Designing an antibody Fv against a Blastocystis dimethyladenosine transferase

Let's begin with the surface the binder covers, a patch of helices and loops on dimethyladenosine transferase from Blastocystis sp. subtype 4. The heavy chain lies over acidic side chains mixed with nonpolar ones, while the light chain faces a cluster of lysines and arginines. Every structure and binding effect we discuss is computed, not measured.

The target sequence, possibly one domain of the enzyme, is: MIRLCFQRKNKTLAAIFKNKNVIEMLEENYQTFCSLNNKVPEDHDLKALVISVLEETGFADSRASKMSIEDFLTLLNAFLSKDIHFA

The starting Fv is: VH: QVQLVQSGGGLVQPGGSLRVSCAASGFTFSNKNVDWVRQAPGKGFEWVGRSKETTTRVTTEYAASVRGRFTISRHTSEDLLYLELNTVKTEDTAVYFCARRQYNFDEESDELIIKEIWGQGTMVTVSS VL: DIQMTQSPSSVSASVGDRVIITCRASQGIDDDLAWYQQKPGRAPRLLIYDSIYLSSGVPSRFSGRGSGTEFTLTINSLQPEDFATYYCQQDYDEPLTFGGGTKVEIK

H: and L: mark the binder's heavy and light chains, each numbered sequentially, and residues without a prefix belong to the target. Each trial changes the parent sequence, meaning the best design so far, and is compared with it.

Trial 1. Following H:T54N, the binder is predicted to hold the target about as tightly as the parent sequence. In CDR-H2, asparagine rests against Gly58 and Phe59 just as threonine does, so either small polar residue seems to suit this loop. A new salt bridge from H:Arg57 to Glu70 brings no evident benefit, and we keep the parent sequence.

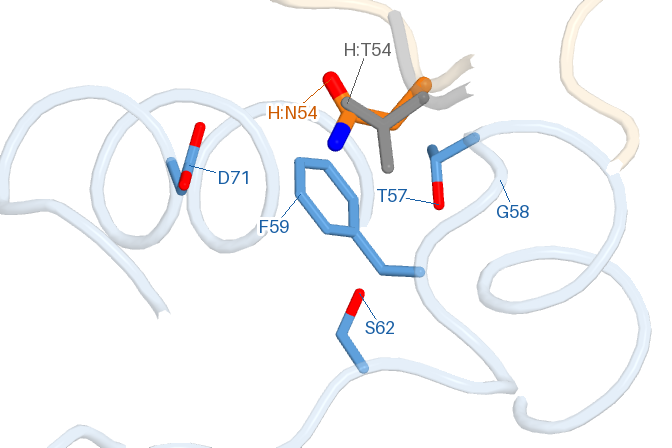
H:T54N beside Gly58 and Phe59, with the old side chain in gray, the new one in orange and target residues in blue. In every panel, a dashed line is a polar contact in that particular model; the text counts only contacts that most of the models share.

Trial 2. The binder carrying H:F105Y + L:Y53S shows essentially no change in predicted affinity. In CDR-H3, tyrosine keeps the ring's contacts with Asp45, Lys47 and Ala48 and adds a hydrogen bond to Asp45, while H:Asp110 gains a salt bridge to Lys47. In CDR-L2, the short serine loses touch with Lys18. These effects may cancel or may all be small, and neither change is kept.

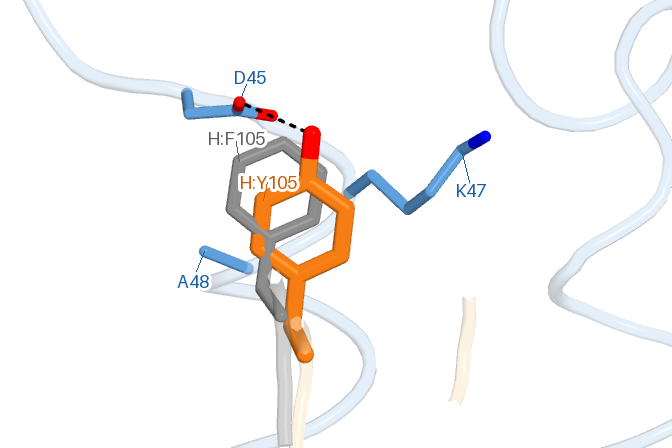
H:F105Y with Asp45, Lys47 and Ala48.

Trial 3. With H:T54F + L:D31E, the binder ranks far below the parent sequence in predicted binding. The complex cannot be modelled reliably, so we have only the old contacts to go on. A bulky ring may crowd Gly58 and Phe59, or the longer acid in CDR-L1 may upset the salt bridges from L:Asp31 to Arg8 and Lys11. We discard both.

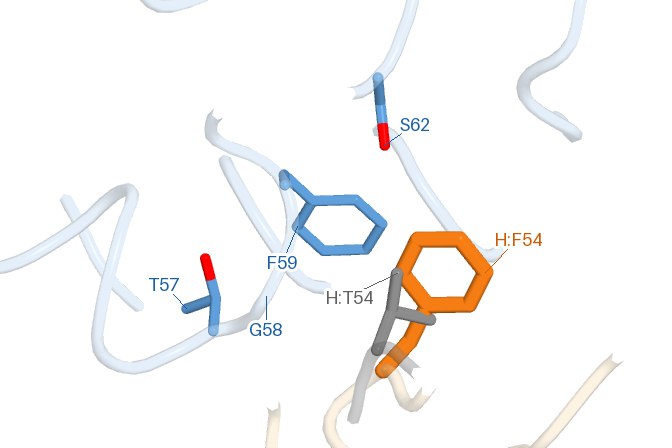
H:T54F near Thr57, Gly58 and Phe59.

Trial 4. Computed binding after H:R100Y + H:L112D + L:D32Y + L:Y53K drops sharply, and the set is dropped. Again there is no trustworthy structure. The changes remove the charges that pair H:Arg100 with Glu55 and L:Asp32 with Lys11 and Arg63. They also put an acid where leucine meets Ile51, and a lysine where tyrosine meets Lys18. Any of these could be costly.

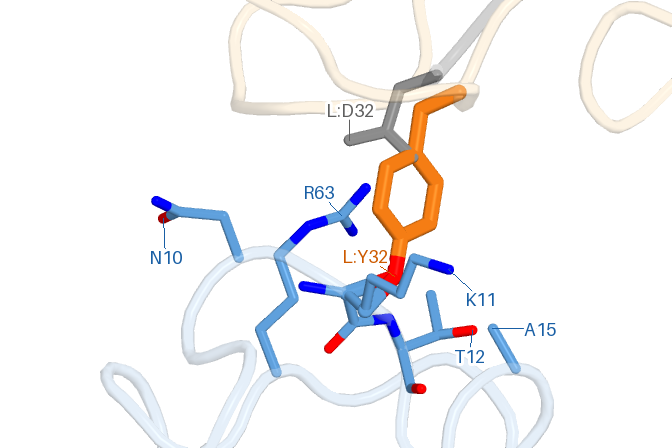
L:D32Y near Asn10, Lys11 and Arg63.

Trial 5. Following H:T54V + L:Y49R, the binder is expected to bind less tightly. Valine keeps the contact with Phe59 but loses Gly58. The framework tyrosine only grazes Lys18, and its replacement, a like charge, finds no lasting partner. H:Arg57 also loses its hydrogen bond to Ser68, and H:Glu107 comes close to the similarly charged Asp45. We cannot divide the blame, and the parent sequence stands.

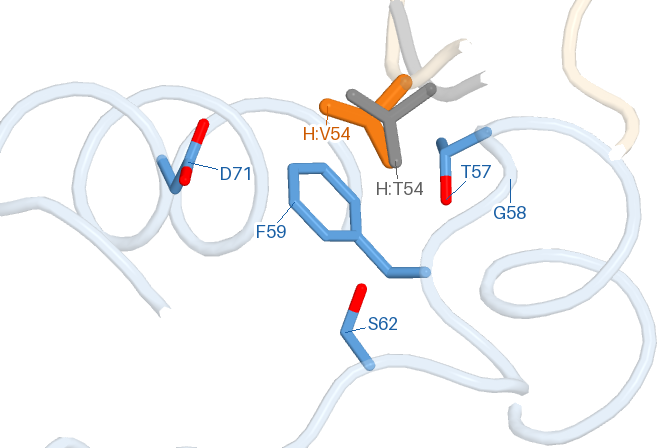
H:T54V beside Gly58 and Phe59.

Trial 6. Compared with the parent sequence, the binder carrying H:L112I gains predicted affinity. This CDR-H3 leucine lies against Lys18 and Ile51, and isoleucine keeps both while also reaching Lys47. Around it, H:Tyr103 now touches Ile51 and H:Glu111 forms a salt bridge with Lys47. Branching nearer the backbone probably seats the loop better on these helices. This becomes the parent sequence.

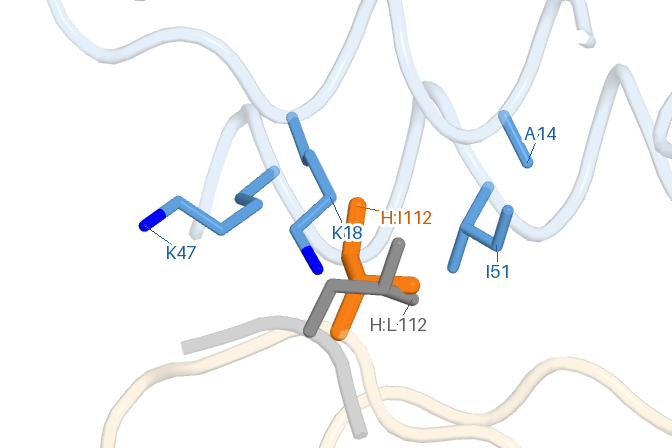
H:L112I among Lys18, Lys47 and Ile51.

Trial 7. With H:T56V + H:D110R, the binder is predicted to rank above the parent sequence. In CDR-H2, valine gives up threonine's hydrogen bond to Asp71, keeps Thr74, and adds contacts with Phe59 and Glu70. In CDR-H3, arginine turns a repulsion from Asp45 into a salt bridge, though the backbone hydrogen bond to Lys47 goes. Both changes make chemical sense, but we cannot separate their effects. Both carry forward.

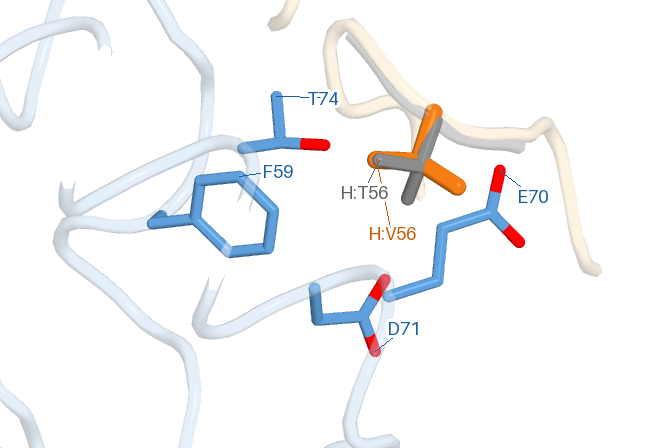
H:T56V with Phe59, Glu70, Asp71 and Thr74.

Trial 8. Modelled binding after H:T54N + H:F105Y moves neither up nor down appreciably. Asparagine again preserves the contacts with Gly58 and Phe59, and tyrosine again adds a hydrogen bond to Asp45. That bond may only repay the cost of taking the hydroxyl out of water. The parent sequence stays.

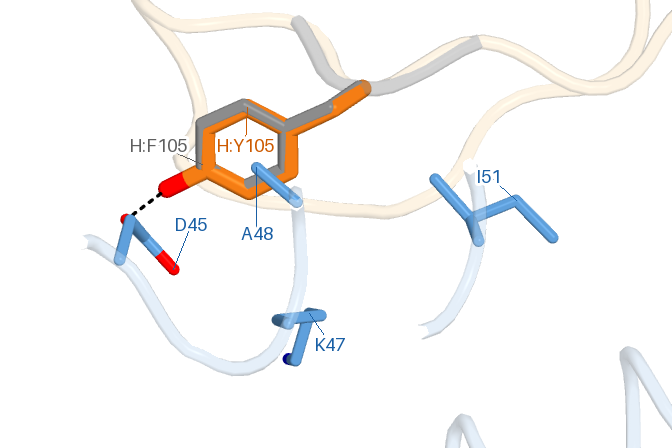
H:F105Y against Asp45, Lys47, Ala48 and Ile51.

Trial 9. Following H:T55V + H:R110N, the binder should, by prediction, bind about as tightly as before. In CDR-H2, valine keeps threonine's contact with Thr57 and the hydrogen bond between their backbones. Asparagine loses the salt bridge to Asp45 but regains the backbone bond to Lys47. So that bridge looks dispensable, and avoiding an acid here may matter more than supplying a base. Neither change is adopted.

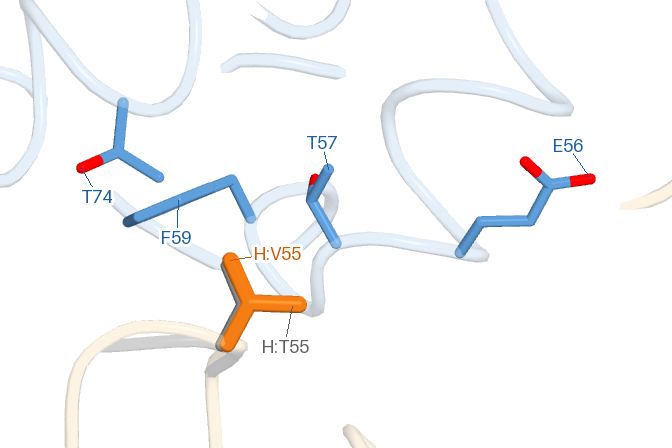
H:T55V near Thr57, Phe59 and Thr74.

Trial 10. The binder carrying H:T55V + H:F105Y shows about the same predicted affinity as the parent sequence. Valine holds Thr57 as before, suggesting that the threonine hydroxyl contributes little. Tyrosine bonds to Asp45, and the backbone of H:Arg110 to Lys47, without evident reward. We keep the parent sequence.

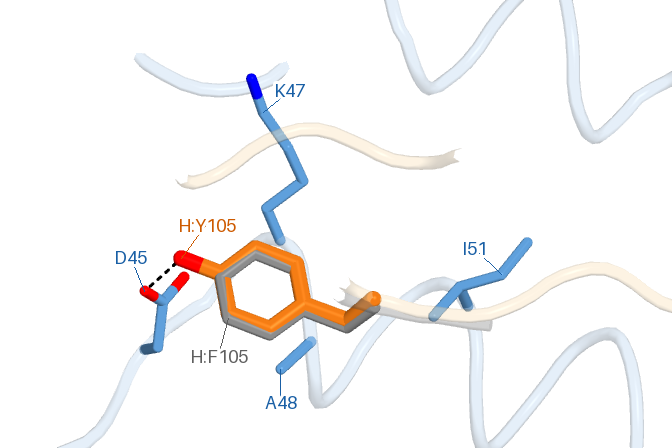
H:F105Y beside Asp45, Lys47 and Ala48.

Trial 11. With H:F105L + L:D50E, the binder ranks alongside the parent sequence in the predictions. Leucine loses Asp45 but still covers Lys47 and Ala48, so a ring appears optional. In CDR-L2, glutamate preserves aspartate's salt bridge with Lys18. The backbone of H:Arg110 gains its bond to Lys47, while L:Tyr92 loses a hydrogen bond to Asn10. Neither change is kept.

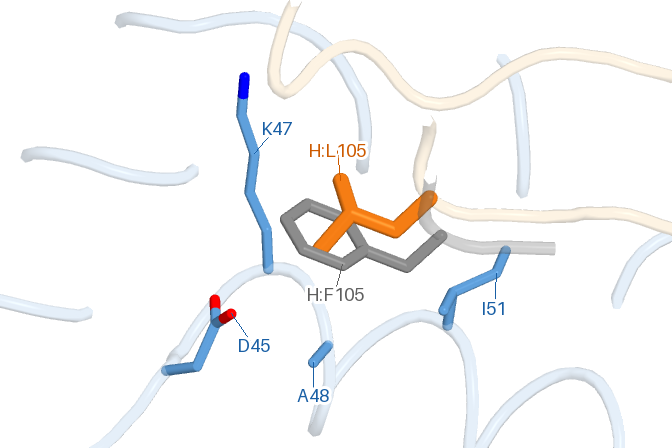
H:F105L with Asp45, Lys47 and Ala48.

Trial 12. Computed binding after H:R100N + H:F105N moves downward. H:Arg100, in CDR-H3, only brushes Glu55 in this parent sequence, and asparagine there makes no stable contact. H:Asn105 hydrogen-bonds to Asp45 and touches Ala48 but leaves Lys47, and H:Asn31 picks up Glu56. Lost nonpolar coverage is a plausible cause, though the lost positive charge may also count. We set the pair aside.

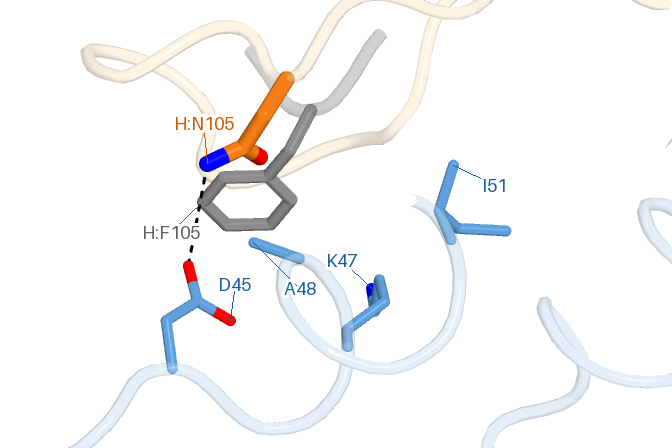
H:F105N near Asp45, Lys47 and Ala48.

Trial 13. Following H:R100K + L:D91S, the binder is expected to bind about as tightly as the parent sequence. Lysine keeps the charge but has no regular partner on the target. In CDR-L3, the hydrogen bond to Arg63 comes from the backbone, which explains how serine can retain it. The backbone of H:Arg110 again bonds to Lys47. The parent sequence is unchanged.

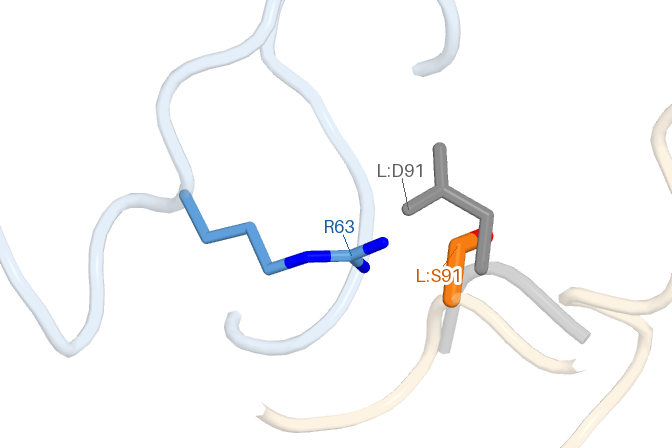
L:D91S beside Arg63.

Trial 14. The binder carrying H:T54N + H:T55P + H:Q102Y + H:N104V shows a gain in predicted affinity. H:Asn54 touches Phe59 but no longer Gly58. Proline, which has no amide hydrogen, loses the backbone bond to Thr57, yet sits against both Thr57 and Thr74. In CDR-H3, H:Tyr102 skims Glu55 as glutamine does, and H:Val104 comes just within reach of Ile51. H:Arg110 gains its backbone bond to Lys47, but H:Val56 loses Phe59, H:Arg57 its bridge to Glu70, and H:Tyr103 its hydrogen bond to Asp61. The contacts alone do not explain the gain, though stiffer loops might. All four changes enter the parent sequence.

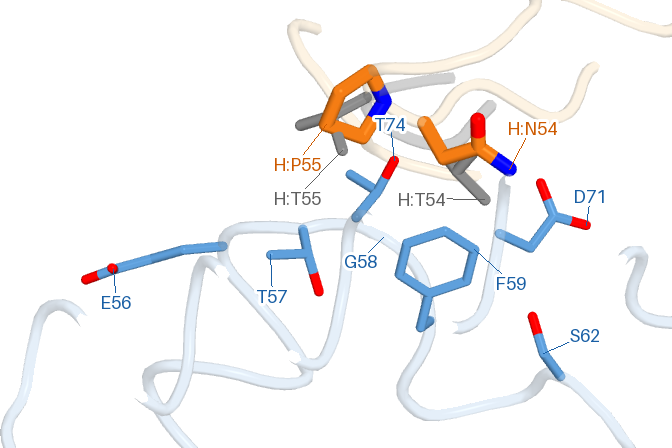
H:T55P + H:T54N with Thr57, Gly58, Phe59 and Thr74.

Trial 15. With L:D93T, the binder is predicted to rank level with the parent sequence. This CDR-L3 aspartate forms a salt bridge with Lys66, and threonine puts nothing in its place. The bridge therefore seems to add little, perhaps because water competes for both charges. We retain the aspartate.

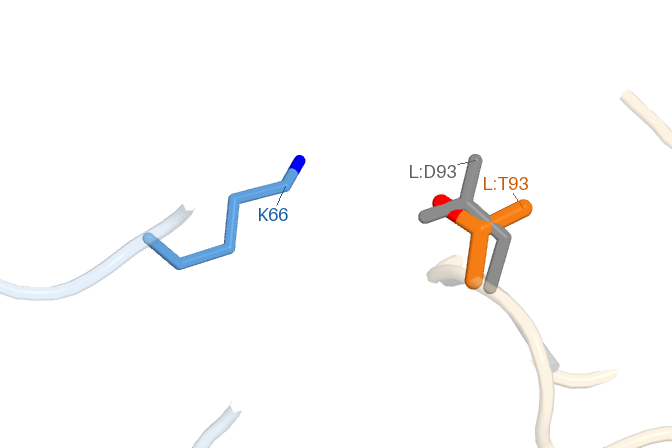
L:D93T near Lys66.

Trial 16. Modelled binding after H:E53R + H:F105L + L:D32I + L:Y92W falls steeply. In CDR-H2, arginine stays at the fringe of Thr57 and Gly58, like the glutamate it replaces, and H:Leu105 again gives up Asp45. In CDR-L1, isoleucine loses the salt bridge to Arg63 and merely grazes Asn10 and Lys11. Tryptophan in CDR-L3 rests on Asn10 and makes a backbone bond to Arg63. H:Tyr103 trades its Ile51 contact for a hydrogen bond to Thr12, and H:Glu111 loses its bridge to Lys47. Since H:Leu105 is tolerated in trial 11, losing L:Asp32 is a likelier culprit, though it is never tested alone. We keep none of these.

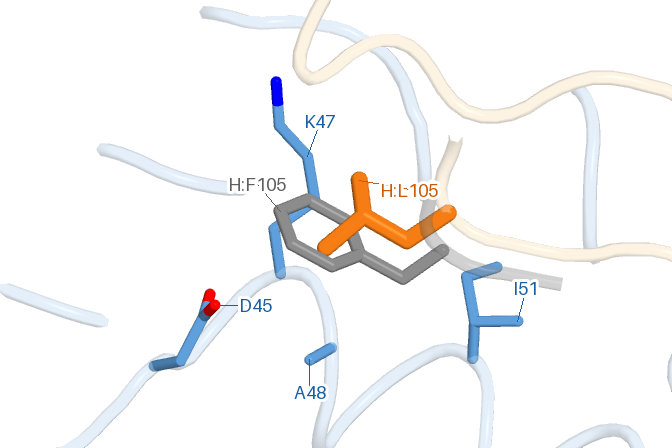
H:F105L near Asp45, Lys47, Ala48 and Ile51.

Trial 17. Following H:N33H + H:P55Q + H:V104T + H:F105V, the binder is predicted to bind less tightly. In CDR-H1, histidine exchanges a hydrogen bond to Asp61 for a looser contact there and a bond to the Gly58 backbone. Glutamine restores the backbone bond to Thr57 but loses Thr74. H:Thr104 stays marginal at Ile51, and H:Val105 keeps Lys47 and Ala48 but loses Asp45. Gains elsewhere, from H:Asn54 to Gly58, H:Arg57 to Glu70 and H:Tyr103 to Thr12, do not compensate. Losing proline's rigidity or the large side chain at H:105 may be responsible, and the parent sequence stands.

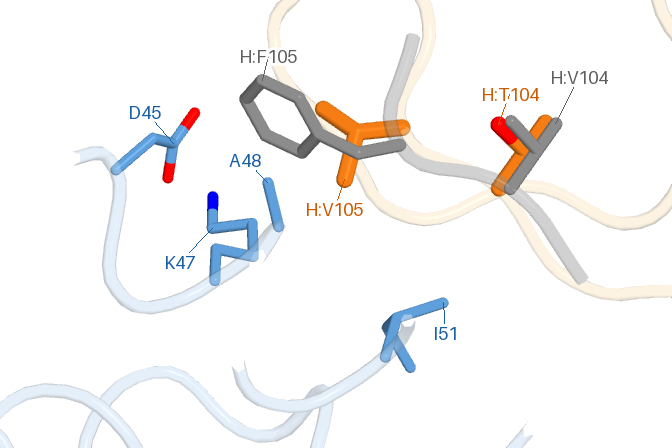
H:F105V + H:V104T with Asp45, Lys47, Ala48 and Ile51.

The best design overall is the one from trial 14, carrying H:T54N + H:T55P + H:T56V + H:Q102Y + H:N104V + H:D110R + H:L112I. It is predicted to bind far better than the start, with a confidently modelled interface.

Its sequence is: VH: QVQLVQSGGGLVQPGGSLRVSCAASGFTFSNKNVDWVRQAPGKGFEWVGRSKENPVRVTTEYAASVRGRFTISRHTSEDLLYLELNTVKTEDTAVYFCARRYYVFDEESREIIIKEIWGQGTMVTVSS VL: DIQMTQSPSSVSASVGDRVIITCRASQGIDDDLAWYQQKPGRAPRLLIYDSIYLSSGVPSRFSGRGSGTEFTLTINSLQPEDFATYYCQQDYDEPLTFGGGTKVEIK

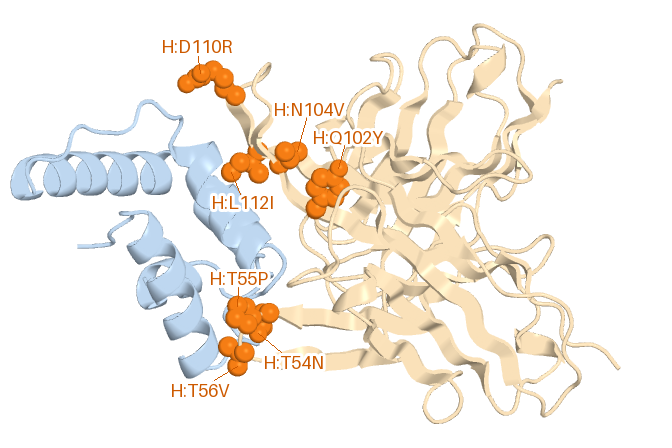
The final complex, with the target in pale blue, the binder in pale orange and side chains that differ from the start as orange spheres.

So what does this target want? The predictions favor nonpolar coverage of the helical surface around Lys47, Ala48 and Ile51. That means isoleucine at H:112, the only change that improves predicted binding when tried alone, and a sizeable side chain such as phenylalanine, tyrosine or leucine at H:105. H:Tyr103, never varied, spans Ala14, Ile51, Glu55, Ala60 and Asp61. Against Thr57, Phe59 and Thr74, they favor compact residues: threonine or asparagine at H:54, proline at H:55 and valine at H:56, the last two supported only in combination with other changes.

They also favor matched charges, with arginine or a neutral asparagine at H:110 facing Asp45, H:Arg57 facing Asp71, a base at H:100 near Glu55, H:Glu111 facing Lys47, and L:Asp31 and L:Asp32 facing Lys11 and Arg63. The acids at L:91 and L:93 appear replaceable. The things to avoid, all inferred from combined changes, are an acid at H:110 or H:112, phenylalanine or valine at H:54, a small residue at H:105, and the loss of L:Asp32.